# Nanobody changes against ribosomal protein eS24

The target is small ribosomal subunit protein eS24 from the TACK group, possibly one domain of it: MELELVSRRENSLLKRDELVFRVRFRGGTPSRRELREMIARHLGKSPANIFIRRISTEYGKEEALVFVMAYHSRAMALMMEPKHIIRKNEGAEGVAS

The starting nanobody, numbered sequentially along the chain rather than by an antibody scheme: QVQLVESGGGLAQAGGSLRLSCAASGRTSNIFNMAWFRQPPGKEREFVAAGYWLSGRTYYADSVKGRFTISRDNAKNTVYLQMNSLKPEDTAVYYCAATSLVGSFRPEKYSYWGQGTQVTVSS

Modelled complex:
Amino acid sequence: MELELVSRRENSLLKRDELVFRVRFRGGTPSRRELREMIARHLGKSPANIFIRRISTEYGKEEALVFVMAYHSRAMALMMEPKHIIRKNEGAEGVAS
Amino acid sequence: QVQLVESGGGLAQAGGSLRLSCAASGRTSNIFNMAWFRQPPGKEREFVAAGYWLSGRTYYADSVKGRFTISRDNAKNTVYLQMNSLKPEDTAVYYCAATSLVGSFRPEKYSYWGQGTQVTVSS
Repeated sequence: MELELVSRRENSLLKRDELVFRVRFRGGTPSRRELREMIARHLGKSPANIFIRRISTEYGKEEALVFVMAYHSRAMALMMEPKHIIRKNEGAEGVAS
Repeated sequence: QVQLVESGGGLAQAGGSLRLSCAASGRTSNIFNMAWFRQPPGKEREFVAAGYWLSGRTYYADSVKGRFTISRDNAKNTVYLQMNSLKPEDTAVYYCAATSLVGSFRPEKYSYWGQGTQVTVSS
């Protein structure tokens, strides 16, 4: 599995980085949990501050775009991130998006 | 559209120190890590050290661990390599490189390269 940073935008108002990664994989699409943990490790942040908004795949390709909000603090994330996104990232462990 | 410019190379005696700098300019928003590679005379280019742009994590080749320190100034888009306890075996052209790829330190995965700076260590 190979991960590439495609774009980064700092949102100082919401105290977050808005990131797009490209992931290339063999076999099935990586899970939201796997991606969240891997991205957090490489950003040097807690997974609790990382929220995957969307995993966009193209049929027939072994790659996806991963849209990520990386918050400065957990408190800001809980205040600003939509509740349904929080549930997708932290609700039932292992739930596919 | 990223330019890398190295500086700080030169001649040192064994046991001495040098500090290399690498300034990045242009479209740097998608750089994930910056690294130093070196090419000793008659040998292939080899990894020296890398720093992840966003996390600050650092990685070192075993041959330089404990002697070399990579650091950076994100405000200046600049990466430094402090080289202490230099040995004649450290003689090489040192290259700064940058990539958007995560977790790879192989030279073919780096998209941007500097011109290189010569480091020569005499006994």

All structures and binding effects described here come from computation, and none has been measured.

## Candidate 1: L54->K

How does L54->K in CDR2 alter the way the binder recognises the target?

Prediction: Recognition worsens.

In the starting design, the binder's L54 rests against the target's R8, on a strand, and L43, on a helix. With lysine there, no reliable bound arrangement emerges. A likely reason is that lysine brings a positive charge close to the positive R8 and the greasy L43. The starting design remains the current lead.

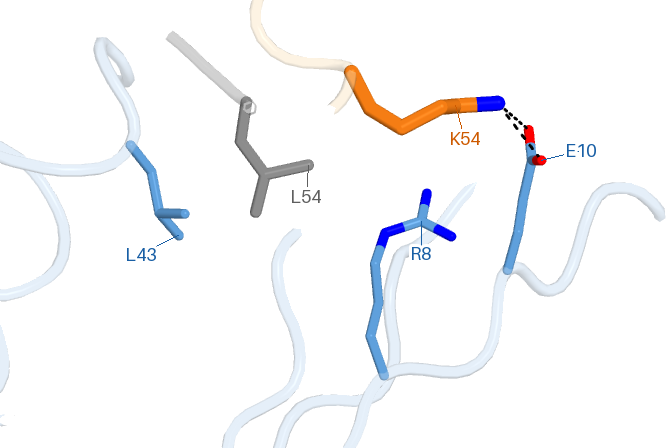
L54->K near target residues R8, E10 and L43, with the old side chain in gray, the new one in orange and the target's residues in blue. Only one of the repeated predictions is pictured each time, with dashes for its possible hydrogen bonds; the text follows the consensus of the predictions, so the two can differ.

## Candidate 2: S55->V and V102->L

With S55->V in CDR2 and V102->L in CDR3, is binding stronger or weaker?

Prediction: Weaker.

The binder's S55 lies against the target's L43. Its V102 touches the target's L3 and H42 and forms a backbone-to-backbone hydrogen bond with L3. The double variant cannot be placed on the target with confidence. Both side chains grow, so crowding is plausible, but neither change can be singled out. Both are dropped.

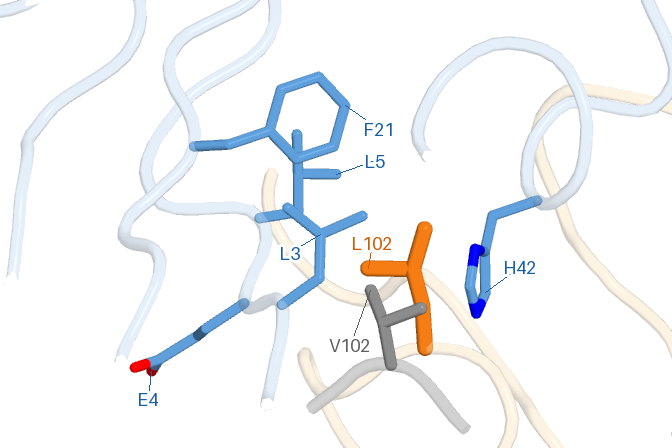
V102->L with target residues L3, E4, L5, F21 and H42.

## Candidate 3: L101->V

In which direction does L101->V in CDR3 push binding?

Prediction: Nowhere; it stays about level.

The binder's L101 lies across E2 and E4 of the target's first strand. The shorter valine keeps only the E2 contact, and in CDR2 the binder's R57 loses its hydrogen bond to the backbone of target R41. Neither loss seems costly, which suggests some freedom in side-chain length at 101. The current lead keeps leucine.

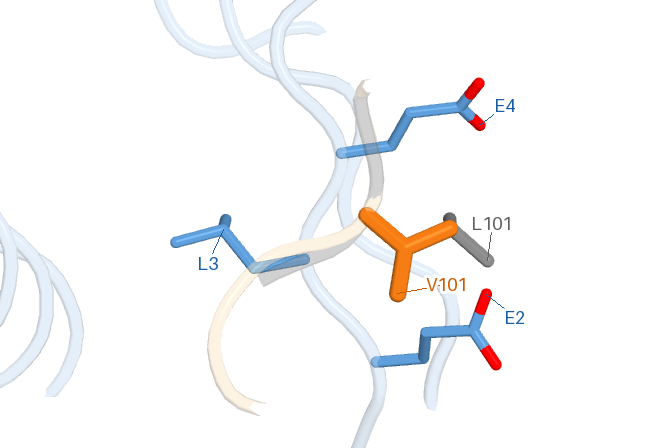
L101->V beside target residues E2, L3 and E4.

## Candidate 4: F32->R

Is F32->R in CDR1 harmful or helpful to binding?

Prediction: Harmful, apparently.

The ring of binder F32 sits against the target's L5 and H42, where strand and helix meet. The arginine variant has no dependable docked structure. This largely nonpolar patch probably favors a hydrophobic ring over a flexible, charged side chain that is costly to remove from water. The change is discarded.

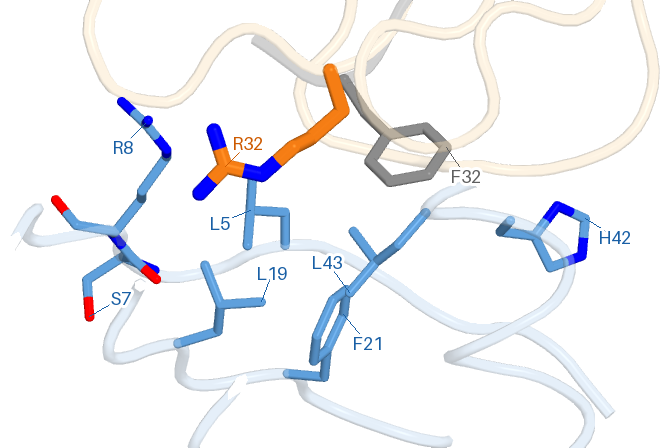
F32->R, laid onto the earlier design's pose, among target residues including L5, R8, F21, H42 and L43.

## Candidate 5: G103->Y

Suppose G103->Y were present in CDR3. Would the nanobody become a poorer binder?

Prediction: Yes, a poorer one.

The binder's G103 only grazes the target's H42, and with tyrosine the placement of the binder becomes uncertain. There may be no room for a large ring. Glycine also permits backbone angles that other residues resist, which could matter next to the strand-pairing V102. Glycine stays.

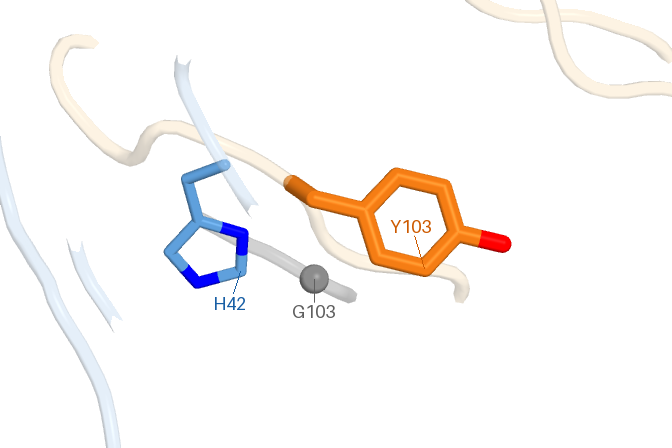
G103->Y near the target's H42.

## Candidate 6: K109->R

What is the verdict on K109->R in CDR3?

Prediction: Neutral.

The binder's K109 forms a salt bridge with the target's E2, and arginine does the same. Binder L101 loses its contact with E2 at no evident cost. Either positive side chain appears to serve, and the current lead keeps lysine.

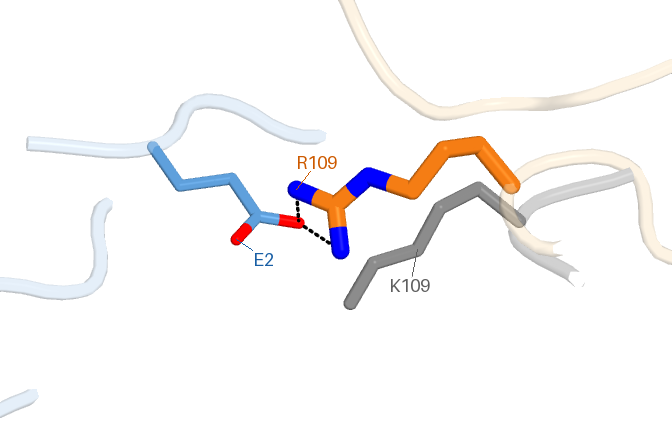
K109->R with the target's E2.

## Candidate 7: F32->W

How does F32->W in CDR1 alter recognition of the target?

Prediction: Recognition improves.

Tryptophan keeps phenylalanine's contacts with the target's L5 and H42 and also reaches F21 and L43. Nearby, the binder's S29 gains a backbone-to-backbone hydrogen bond with target R8. The larger ring system probably fills the hydrophobic space between strands and helix more completely, which fits the poor result for arginine here. This candidate becomes the current lead.

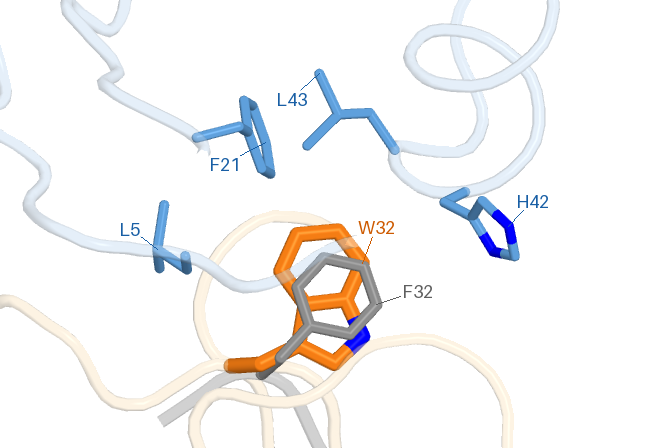
F32->W with target residues L5, F21, H42 and L43.

## Candidate 8: S100->L

Which word fits binding with S100->L in CDR3: stronger or weaker?

Prediction: Weaker, by a wide margin.

The binder's S100 touches the target's E4 and hydrogen-bonds to it, while its backbone pairs with that of target L5. No trustworthy complex is found with leucine. Lacking a hydroxyl, leucine cannot offer a side-chain hydrogen bond, and its bulk may force the paired backbones apart. The current lead keeps S100.

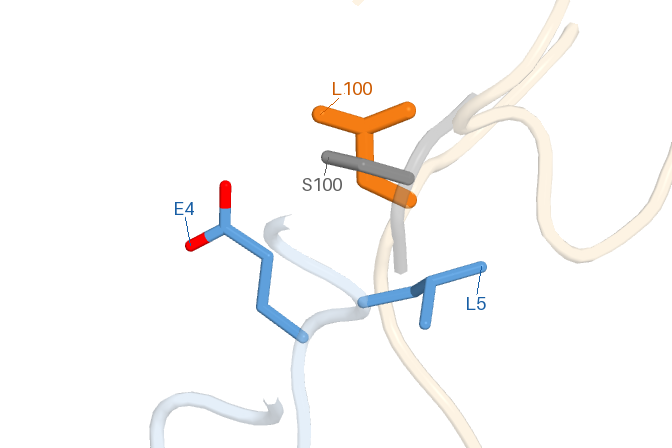
S100->L beside target residues E4 and L5.

## Candidate 9: Y52->E

Which way does Y52->E in CDR2 push binding?

Prediction: Sharply upward.

Tyrosine and glutamate alike only brush the target's H42. The new contact is elsewhere: binder R57 gains a hydrogen bond to the backbone of H42. Glutamate might help orient R57, or suit the positive charge of nearby target arginines, but the contacts alone do not explain so large a gain. This candidate, carrying W32 and E52, is now the current lead.

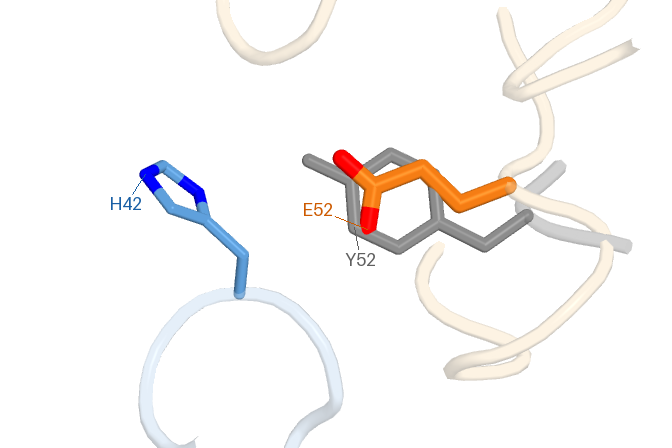
Y52->E near the target's H42.

## Candidate 10: L54->G

Is L54->G in CDR2 harmful or helpful?

Prediction: Neither, apparently.

In the current lead, binder L54 touches the target's R8, L19 and L43. Glycine merely skims H42 and L43 of the target, but the binder's W53 moves into contact with L19. Binder S55 loses L43, and R57 loses its bond to the H42 backbone.

W53 may partly make up for the missing leucine. Since removing the side chain is tolerated, lysine's earlier setback more likely reflects its charge than lost packing. The change is not carried forward.

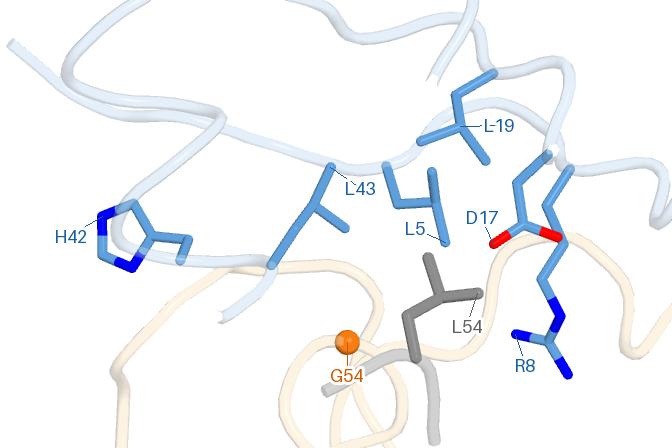
L54->G among target residues including R8, L19, H42 and L43.

## Candidate 11: L101->P

Suppose L101->P were present in CDR3. Would the nanobody bind more poorly?

Prediction: Yes, far more poorly.

Leucine here rests on the target's E2 and E4, whereas the proline variant settles into no credible binding position. Valine was tolerated, so a shorter side chain is unlikely to be the whole cause. Proline restricts the backbone and lacks an amide hydrogen, and it probably distorts the stretch where binder S100 and V102 pair with the target's strand. It is rejected.

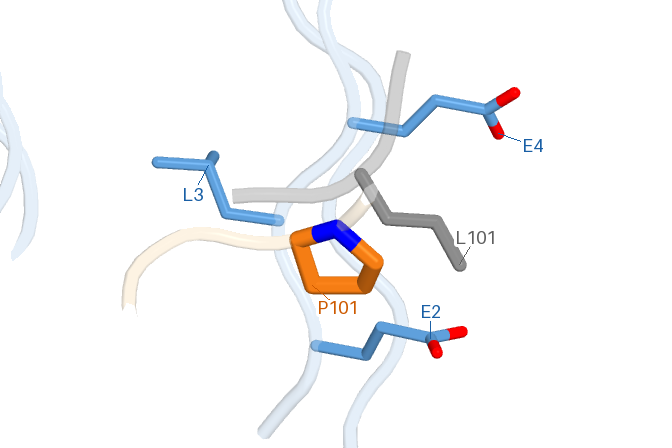
L101->P, laid onto the earlier design's pose, beside target residues E2, L3 and E4.

## Candidate 12: S55->L

What is the verdict on S55->L in CDR2?

Prediction: Strongly detrimental.

Leucine touches the target's L43 just as serine does, but the neighboring binder L54 loses its own contact with L43. The bulkier, nonpolar residue may shift the loop at the end of the target's helix. That lost contact hardly explains the size of the drop, given that L54->G was tolerated. The current lead retains serine.

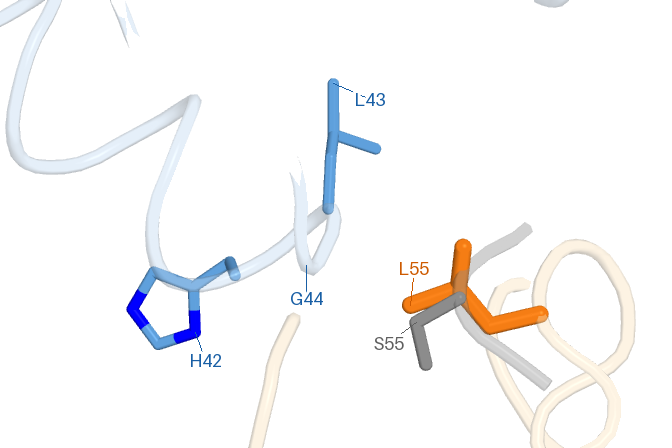
S55->L near target residues H42, L43 and G44.

## Candidate 13: W32->H and W53->D

How do W32->H in CDR1 and W53->D in CDR2 together alter recognition?

Prediction: Recognition worsens greatly.

The binder's W32 nestles against the target's L5, F21, H42 and L43, while its W53 has no consistent contact with the target. With both replaced, the bound structure is uncertain. A smaller, more polar histidine would be expected to fill the hydrophobic site poorly. However, W53 may help shape CDR2, so the loss cannot be assigned to one change. Both tryptophans stay.

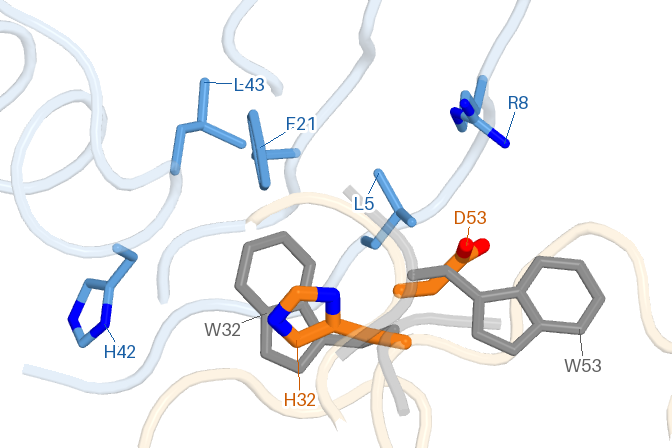
W32->H and W53->D with target residues L5, R8, F21, H42 and L43.

## Candidate 14: I31->M

Does I31->M in CDR1 make binding stronger or weaker?

Prediction: Neither; about equal.

Both isoleucine and methionine make only glancing contact with the target's L5. This binder position seems peripheral enough that exchanging one nonpolar side chain for another matters little. The current lead is unchanged.

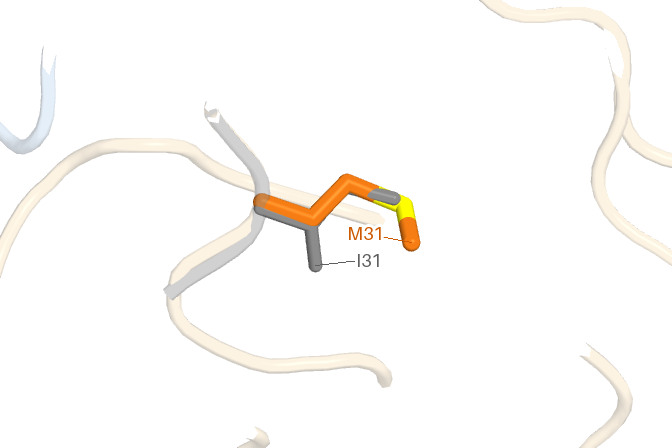
I31->M, with no target residue close enough to be drawn.

## Candidate 15: S29->M and S55->N

In which direction do S29->M in CDR1 and S55->N in CDR2 push binding?

Prediction: Nowhere; it roughly holds steady.

At binder position 29, the backbone hydrogen bond with the target's R8 gives way to packing against R8. Binder N55 keeps serine's contact with target L43 and adds a hydrogen bond to the H42 backbone. Meanwhile, binder R57 loses its bond to that backbone, and L54 loses contact with target L19.

Gains and losses may cancel, although the separate effects are unknown. A polar residue at 55 may suit the exposed backbone of the helix end better than leucine does. Neither change is kept.

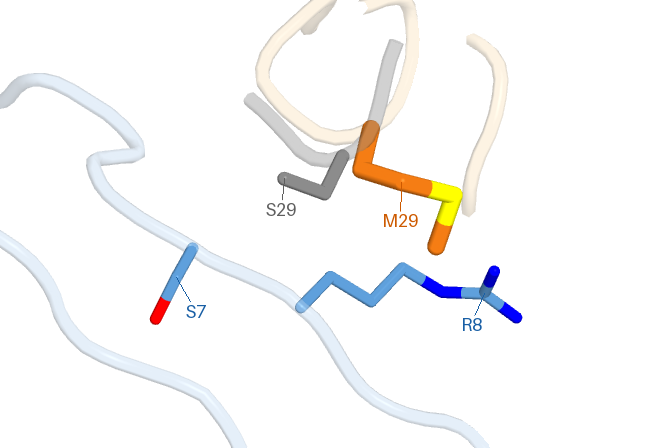
S29->M beside target residues S7 and R8.

## Candidate 16: L54->I and L101->I

Taken together, are L54->I in CDR2 and L101->I in CDR3 harmful or helpful?

Prediction: Helpful, apparently.

Binder I54 keeps the contacts with the target's R8 and L43 but gives up L19. Binder I101 still lies on target E2 and E4, while S100 no longer packs against E4 but keeps its hydrogen bonds.

No contact is gained, so the contacts leave the improvement unexplained. Isoleucine branches close to the backbone and might steady these loops, though valine, branched in the same way, brought no gain at 101. Neither change can take the credit alone, and both enter the current lead.

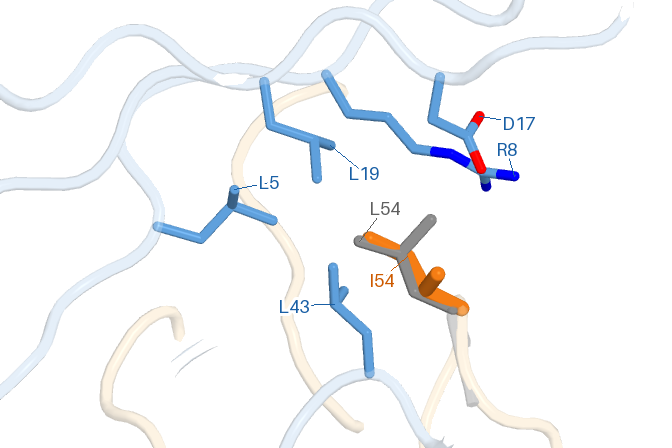
L54->I among target residues L5, R8, D17, L19 and L43.

## The resulting design

Candidate 16 is the best overall, combining F32->W, Y52->E, L54->I and L101->I. It is predicted to bind far better than the starting nanobody, with a confidently modelled interface.

Its sequence is: QVQLVESGGGLAQAGGSLRLSCAASGRTSNIWNMAWFRQPPGKEREFVAAGEWISGRTYYADSVKGRFTISRDNAKNTVYLQMNSLKPEDTAVYYCAATSIVGSFRPEKYSYWGQGTQVTVSS

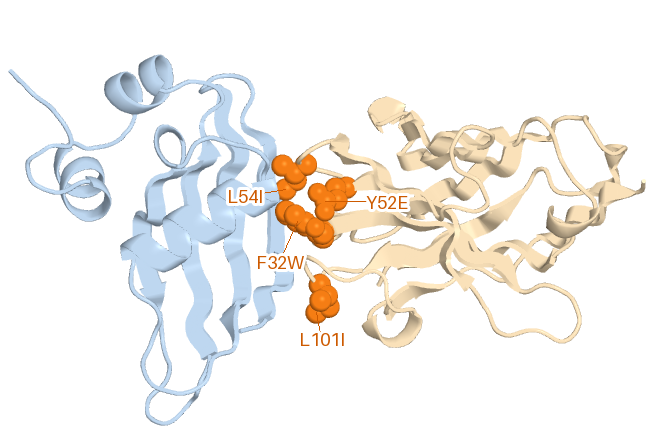
The whole final complex, with the target in pale blue, the binder in pale orange and the side chains that differ from the start as orange spheres.

## What does this target want from a binder?

The predictions favor a large hydrophobic ring at binder position 32, with tryptophan the best of those tried, against the target's L5, F21, H42 and L43.

They also favor backbone pairing along the target's first strand, where binder V102 meets L3, S100 meets L5 and S29 meets R8, with N30 resting on V6. Position 100 suits a small hydrogen-bonding side chain facing target E4. Position 101 accepts leucine, valine or isoleucine, and either lysine or arginine at 109 can pair with target E2.

In CDR2, the predictions favor glutamate over tyrosine at 52, an uncharged residue at 54 and a small polar one at 55. The best design sets I54 against the target's R8 and L43, and its R57 bonds to the backbone of target R41 and H42, although each of those bonds was lost in some candidate at little predicted cost.

The changes to avoid, as modelled, are a positive charge at 32 or 54, leucine at 55 or 100, proline at 101 and tyrosine at 103. The pairings S55->V with V102->L and W32->H with W53->D are disfavored too.